# Side-chain substitutions in a minibinder directed at a cytochrome P460 domain

The target was a cytochrome P460 domain-containing protein from Myxococcia, possibly represented here by a single domain. Its binding site consisted mostly of loops, including the stretches around Phe51 and Thr163, together with helical residues such as Arg145, Ser148 and Cys149.

Target sequence: MARVATFLSLSFSLSLLSAGCGPEETPPPTSLVPSDYASRFPEVRGCRMTFEHISSYGAGTPSISNIRVVTSPEAMANYRVEGRTLPVGSIVIKEEYADPTCSTIIGWTVMRKEPAGYDAAHGDWHWQRVRASDRQVLEDGRVTRCISCHNTPACTSRDWQCTQM

Starting sequence of the 80-residue binder: GEKVIMLTFTDPDFDPANPESRAIFQLSSGEKYSVPAKAFVEAQHEVEAEHEDEGLSKDEQLNLMFDRLKARGLLTKEKN

Backbone model:
């Protein structure tokens, strides 16, 4: 006696519109690091040592050891002045280096002051971490890691600008 | 006395908002002590603000931070 194996062919007619690919693709966030910032942004902190834990940029990338800080020009008058806030549109850029002479940028961590109400509890700062090799934005927006590090009395009293990052 | 000889972290993108994120001090004795990432950052910023114009070395800063955290009872002794 032979039993016939019945193949249940489930004809799964997926008459689906391919909606997942085309209309929903969002572009990556735009970098807050202007392409010409190096010629426009004054230095507010020269090359200085920092702890290596600040950022990572992938396996095999050297640890960050040094930083330099530049700002958009309108931010200079209020930068780290006790009790002052930086103007809306201010950009503060921390250049990240693996060498004590600050010779090759590995990444940027960036703060931009947004209009009141963007993040009122945290100084209305828009945060980014940007890899220098390809300018890819790795963290963007109300970044908890950035906020948490800057949320100390020494920083918040100076509009979230820390003494040394 | 004993000195901090190494600083390590439990994760590569150190996150003070993560309660599992910790900084680990290794002393010259070989003993290790850890603190929450947030407490480490607070101590770091305090020491930096108190000594901004003094040009402290990395080692001097780490030992000041360690002593401050110890005095506050925030260190957890780790297994060697």
């Amino acid at each position: 006696m032979a039993r016939v194996a019945t193949f249940l062919s489930l004809s799964f007619s997926l008459s689906l519109l391919s909606a997942g690919c085309g209309p929903e693709e969002t572009p990556p966030p735009t970098s807050l690091v202007p392409s010409d910032y190096a010629s426009r942004f004054p230095e507010v902190r020269g090359c200085r040592m920092t702890f290596e834990h600040i950022s990572s940029y992938g396996a095999g990338t050297p640890s960050i050891s040094n930083i330099r800080v530049v700002t958009s020009p309108e931010a200079m008058a209020n930068y780290r002045v006790e009790g002052r806030t930086l103007p809306v549109g201010s950009i503060v850029i921390k250049e990240e280096y693996a060498d004590p002479t600050c010779s090759t940028i590995i990444g940027w961590t960036v703060m931009r002051k947004e209009p009141a109400g963007y993040d009122a509890a945290h100084g209305d700062w828009h945060w980014q971490r940007v890899r220098a090799s390809d300018r890819q934005v790795l963290e963007d927006g109300r970044v908890t890691r950035c906020i948490s590090c800057h949320n100390t009395p020494a920083c918040t009293s100076r509009d979230w600008q820390c003494t040394q990052m | 006395g004993e000195k901090v000889i190494m600083l390590t972290f439990t994760d590569p993108d150190f996150d003070p908002a993560n309660p599992e994120s910790r900084a680990i001090f290794q002393l010259s004795s070989g003993e290790k002590y850890s603190v929450p990432a947030k407490a480490f950052v607070e101590a770091q910023h305090e020491v930096e603000a108190e000594h901004e114009d003094e040009g402290l070395s990395k080692d001097e800063q780490l030992n000041l931070m360690f002593d401050r955290l110890k005095a506050r009872g925030l260190l957890t002794k780790e297994k060697n």

All structures and outcomes described here were computed, and none was measured in an assay. Each candidate was made from, and compared with, the current lead, meaning the best design up to that point. Substituted residues always belong to the binder.

(1) With leucine in place of Phe40 and alanine in place of Lys58, predicted binding stayed about level. Position 40, in the first helix, went from no steady contact to grazing target Glu52. In the second helix, Ala58 retained the lysine's packing against target Phe51 but lost target Met49. Other contacts were both gained and lost, perhaps offsetting one another, and the starting design remained the lead.

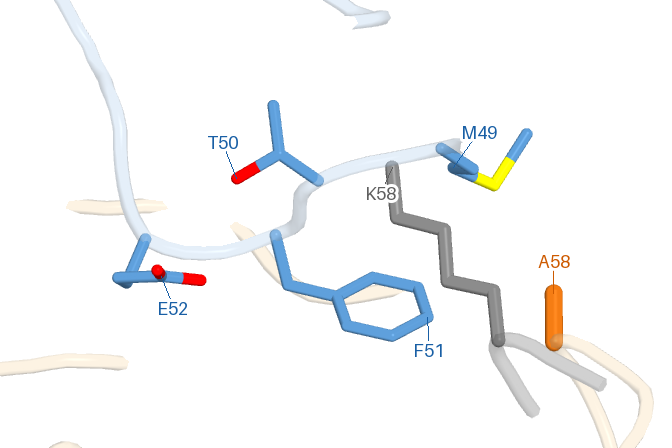
Alanine in place of Lys58 near target Met49, Thr50, Phe51 and Glu52, with the old side chain gray, the new one orange and target residues blue. These views use one predicted model apiece and draw its polar contacts as dashes; only those that persist from model to model count as bonds in the text.

(2) Introduced into the current lead, threonine in place of Phe40 loosened predicted binding. Neither residue touched the target steadily, but binder Lys38 and Glu48 lost hydrogen bonds to the target backbone. A small, β-branched residue may have supported the first helix less well.

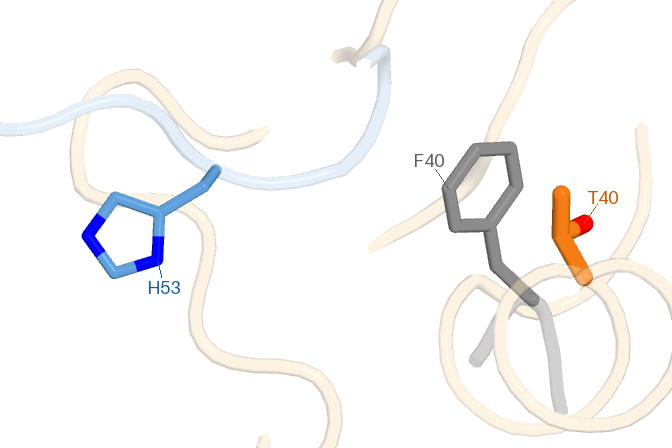
Threonine in place of Phe40, shown with target His53.

(3) For asparagine in place of Asp15, the predicted change in binding was upward, and this candidate became the lead. Both loop residues packed against target Arg145. The substitution removed a negative charge while preserving size and polarity, but the unchanged contacts did not explain the gain.

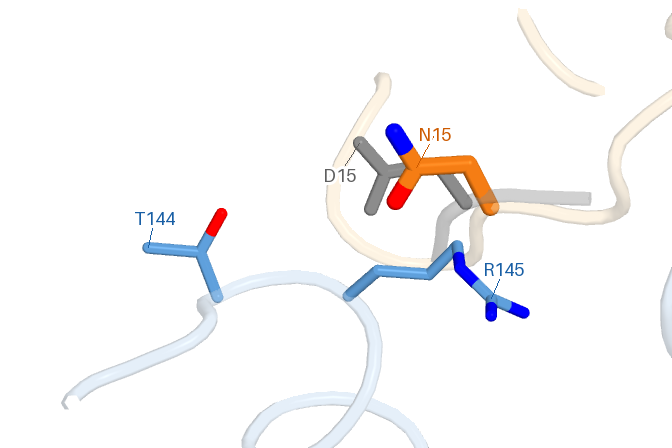
Asparagine in place of Asp15 beside target Thr144 and Arg145.

(4) Lysine in place of His45 greatly weakened predicted affinity. From the first helix, the histidine had packed against target Cys149, Thr152, Cys155 and Cys162 and hydrogen-bonded to Thr152. With lysine, the complex could not be modelled confidently, suggesting that a flexible, charged chain could not replace a compact ring in this cysteine-rich patch.

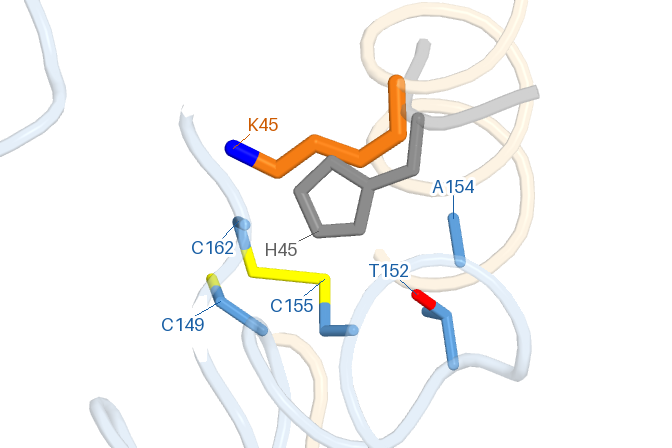
Lysine in place of His45 among target Cys149, Thr152, Cys155 and Cys162.

(5) With valine in place of Asn15, predicted binding fell sharply. Valine still packed against target Arg145, but binder Asp13 lost its hydrogen bond to the backbone of target Ser56. Asparagine tolerates backbone conformations that valine disfavors, so the loop may have changed shape.

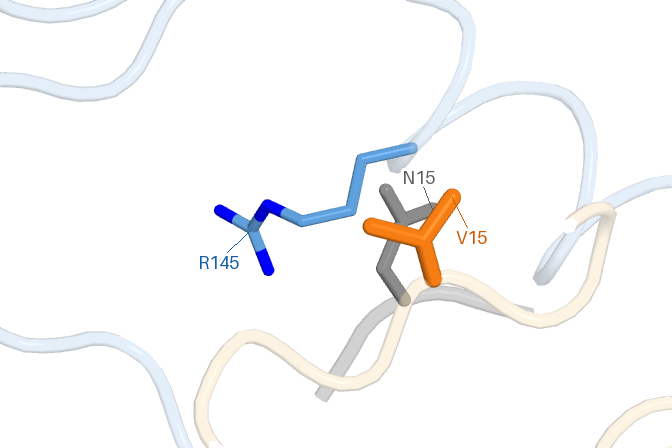
Valine in place of Asn15 beside target Arg145.

(6) Built into the current lead, valine in place of Phe9 and leucine in place of Ala17 greatly loosened predicted binding. Val9, on the first strand, acquired a contact with target His53. Leu17 packed against target Thr144 and Ser148 but lacked the alanine's backbone hydrogen bond to Ser148, and binder His45 lost contact with target Cys149. The larger loop residue may have displaced the binder, although either substitution could have been responsible.

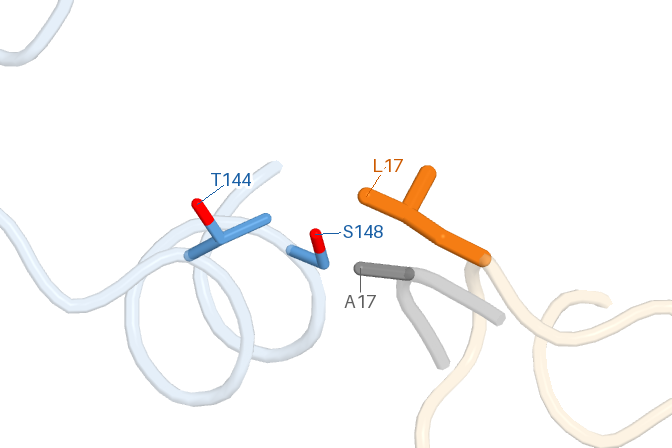
Leucine in place of Ala17 beside target Thr144 and Ser148.

(7) For phenylalanine in place of Leu7 and proline in place of Ala17, predicted binding moved steeply downward. No reliable binding arrangement emerged. Leu7, on the first strand, had packed against target Phe51, where an added ring might cause crowding. Proline has no backbone amide hydrogen, which might have prevented the bond to target Ser148. The two effects could not be separated.

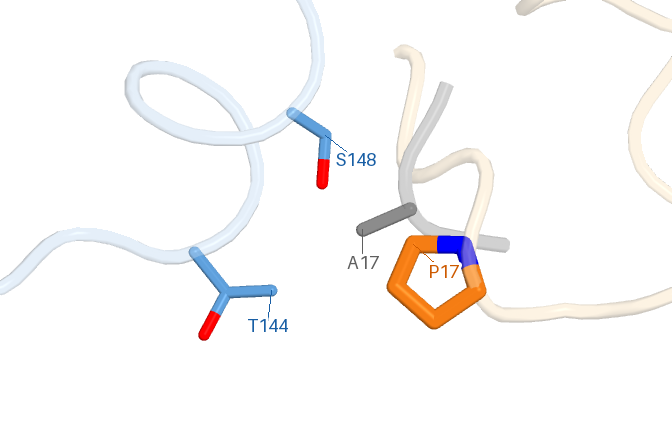
Proline in place of Ala17 beside target Thr144 and Ser148.

(8) Isoleucine in place of Pro12 and aspartate in place of Ala49 improved predicted affinity, and both were carried forward. Loop position 12 remained peripheral. In the first helix, Ala49 had only brushed the target, whereas Asp49 formed salt bridges with target Arg80 and Arg158 and a hydrogen bond with Thr163. Binder Asp13 also gained a salt bridge to target Arg129 and packing against Arg145. A carboxylate between two arginines was a plausible source of the gain, but neither substitution was tested alone.

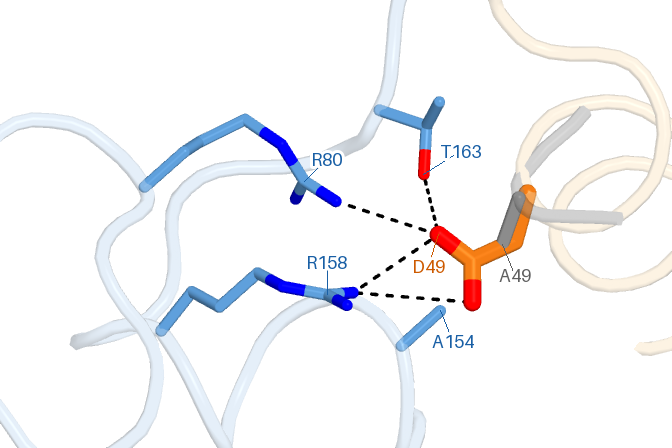
Aspartate in place of Ala49 with target Arg80, Ala154, Arg158 and Thr163.

(9) With serine in place of both Asp13 and Ala17, predicted binding fell. Ser17 hydrogen-bonded to target Ser148, but the short, neutral Ser13 lost the aspartate's bonds to target Ser56 and Arg129 and only grazed Arg145. Binder Phe14 also lost its backbone hydrogen bond to target Arg145. One new bond apparently did not compensate for this network.

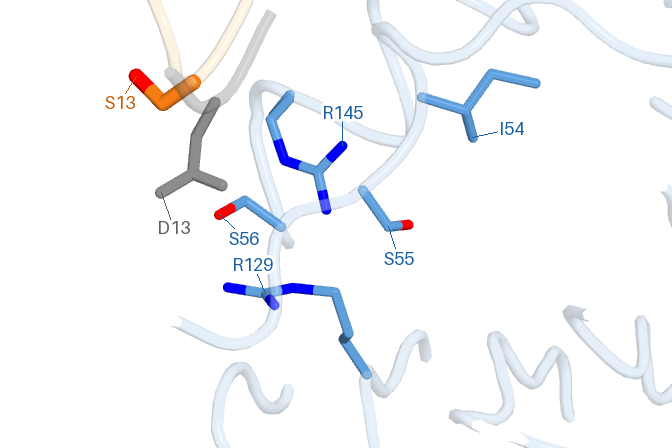
Serine in place of Asp13 near target Ser56, Arg129 and Arg145.

(10) Introduced together, glycine in place of Phe14 and tyrosine in place of Gln61 loosened predicted binding. Tyr61, in the second helix, turned a marginal contact with target Phe51 into steady packing. Gly14, however, lost both the packing against target Ile54 and the backbone bond to Arg145, while binder Asp13 lost its bonds to target Ser56 and Arg129. Glycine may have left the loop too flexible.

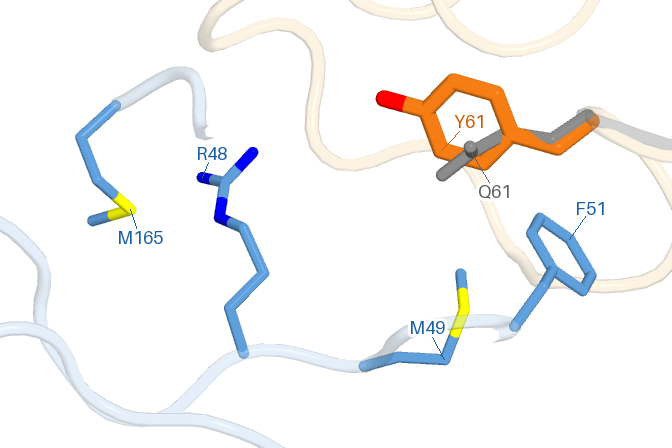
Tyrosine in place of Gln61 near target Arg48, Met49, Phe51 and Met165.

(11) For methionine in place of Phe9 and arginine in place of His45, the predicted direction was strongly downward. The binder again could not be placed with confidence. Phe9 had made no steady contact in the lead, so the earlier lysine result pointed to position 45, where a second long, basic side chain probably fitted poorly among the target's cysteines.

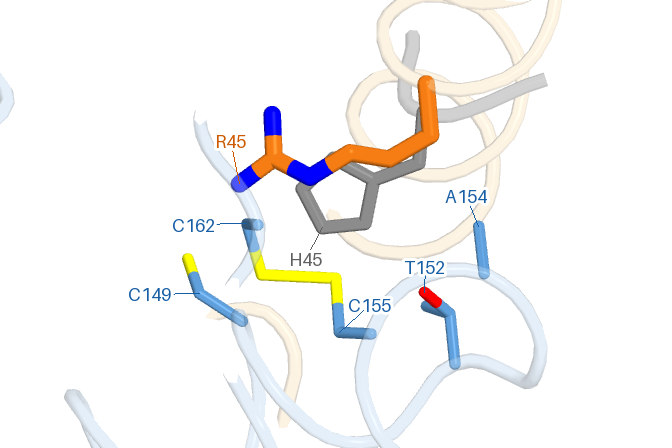
Arginine in place of His45 among target Cys149, Thr152, Cys155 and Cys162.

(12) Proline in place of Lys38 and glutamine in place of Glu52 weakened predicted affinity. Lys38 had hydrogen-bonded to the backbone of target Ser148 and Asn151, while binder Glu52, in a loop, had formed a salt bridge with target Arg45 and packed against Thr163. Neither replacement made steady contact. Removal of either the hydrogen-bond donor or the negative charge could have accounted for the decline.

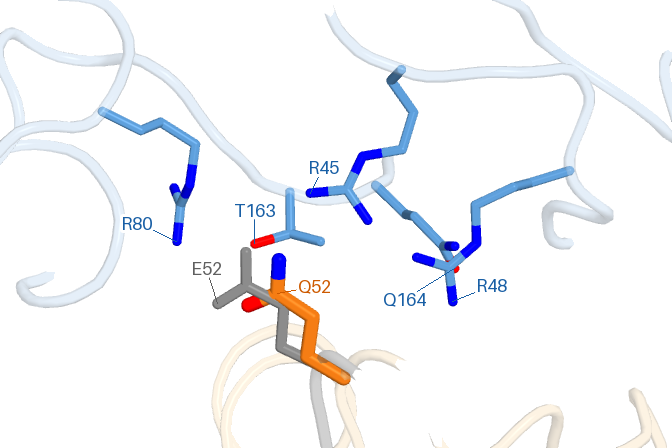
Glutamine in place of binder Glu52 near target Arg45, Arg80 and Thr163.

(13) With histidine in place of Ala17, predicted binding fell. Alanine had only lightly touched target Thr144 and Ser148 in this lead, whereas histidine packed against the former and made a backbone hydrogen bond to the latter. These added contacts did not explain the loss, though the ring may have been too bulky for the loop.

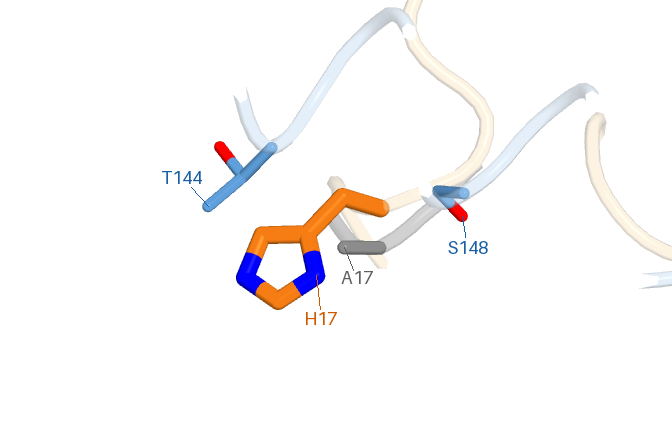
Histidine in place of Ala17 beside target Thr144 and Ser148.

(14) Built into the current lead, tyrosine in place of Phe9 and asparagine in place of Asp11 roughly preserved predicted binding, and neither was retained. Tyr9 gained packing and a hydrogen bond with target His53, while position 11 stayed out of steady contact. Binder Asp13 lost its interactions with target Ser56, Arg129 and Arg145, which may have cancelled the benefit.

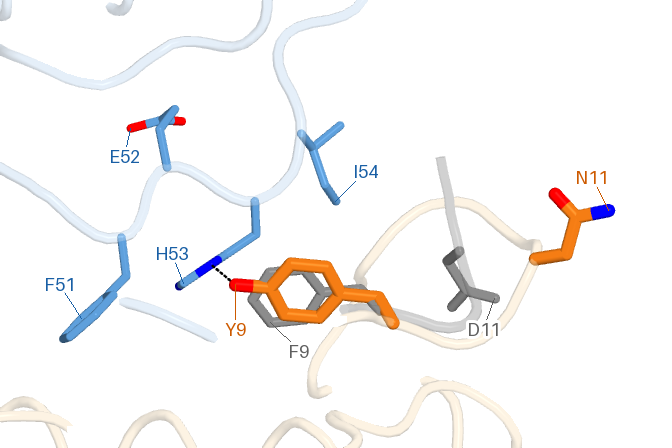
Tyrosine in place of Phe9 and asparagine in place of Asp11, shown with target Phe51, Glu52, His53 and Ile54.

(15) For aspartate in place of Asn15 and alanine in place of Asp49, predicted binding moved far downward. Both restored starting residues. Position 15 still packed against target Arg145, but Ala49 could not maintain the bonds to target Arg80, Arg158 and Thr163, and binder Glu52 lost its salt bridge to target Arg45. Since Ile12 was still present, it was evidently insufficient to sustain the earlier gains.

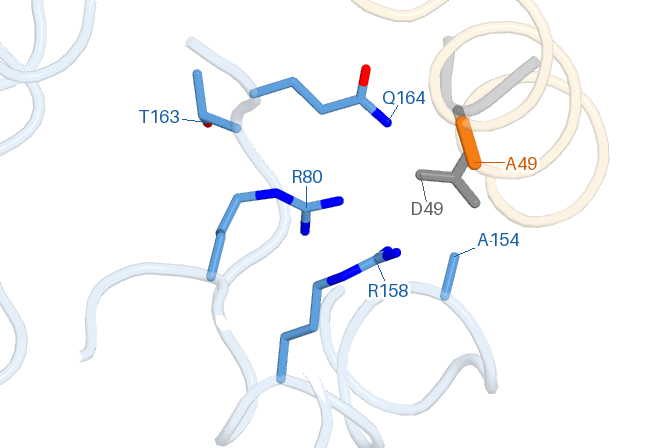
Alanine in place of Asp49 with target Arg80, Ala154, Arg158 and Thr163.

(16) Lysine in place of Met6 and leucine in place of Phe25 improved predicted affinity, giving a new lead. These positions, on the first and second strands, made no steady target contact before or after. Binder Gln44 gained a hydrogen bond to target Glu52, so any benefit was presumably indirect, perhaps through a small adjustment of the fold.

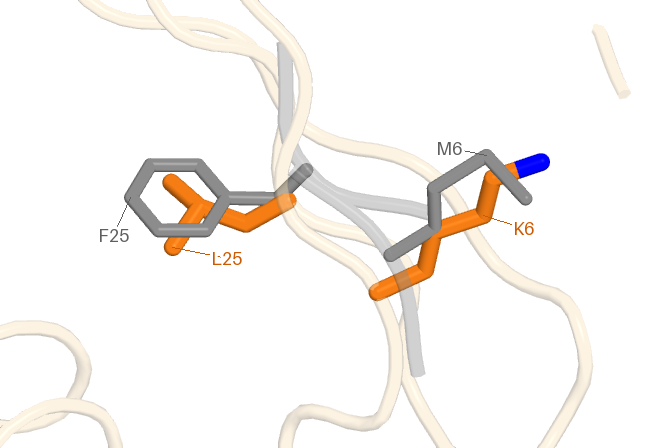
Lysine in place of Met6 and leucine in place of Phe25, with no target residue close enough to be drawn.

(17) With tyrosine in place of Pro16 and lysine in place of Gln44, predicted binding fell sharply. Tyr16 still packed against target Ser148 and Cys149 but lost the backbone hydrogen bond to Ser148. Lys44 kept contact with target Phe51 but, despite its complementary charge, lost target Glu52. Binder Asp13 also lost its three target partners, suggesting that proline had helped hold the loop in shape, although this substitution was not isolated.

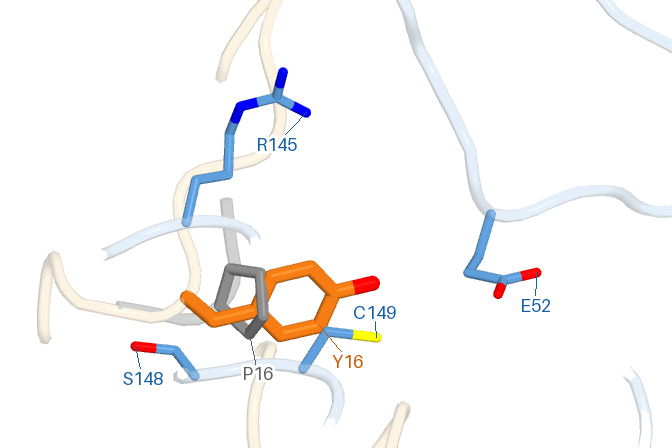
Tyrosine in place of Pro16 near target Arg145, Ser148 and Cys149.

The best design overall was candidate 16, which carried Lys6, Ile12, Asn15, Leu25 and Asp49. Its interface was modelled confidently, and its predicted binding was far better than that of the starting design.

Final sequence: GEKVIKLTFTDIDFNPANPESRAILQLSSGEKYSVPAKAFVEAQHEVEDEHEDEGLSKDEQLNLMFDRLKARGLLTKEKN

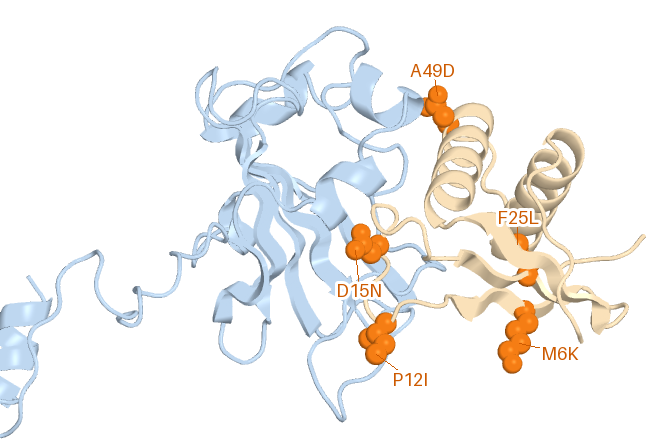
The final complex, with the target pale blue, the binder pale orange and side chains that differ from the start as orange spheres.

The predictions favored a binder with histidine at position 45 against the target's cysteine-rich patch, acidic residues at 49 and 52 facing target Arg80, Arg158 and Arg45, and Lys38 donating hydrogen bonds to the target backbone. Target Phe51 was covered by largely nonpolar side chains, including binder Leu7, Phe9, Phe40, Leu62 and Met65, with binder Gln44 bonding to target Glu52 alongside. In the binder loop, the favored combination was acidic Asp13, aromatic Phe14, neutral and polar Asn15, rigid Pro16 and small Ala17, though several of these were varied only in pairs. The predictions argued against long basic residues at 45, valine at 15, threonine at 40 and residues larger than alanine at 17, and against adding contacts at the expense of the loop's existing bonds.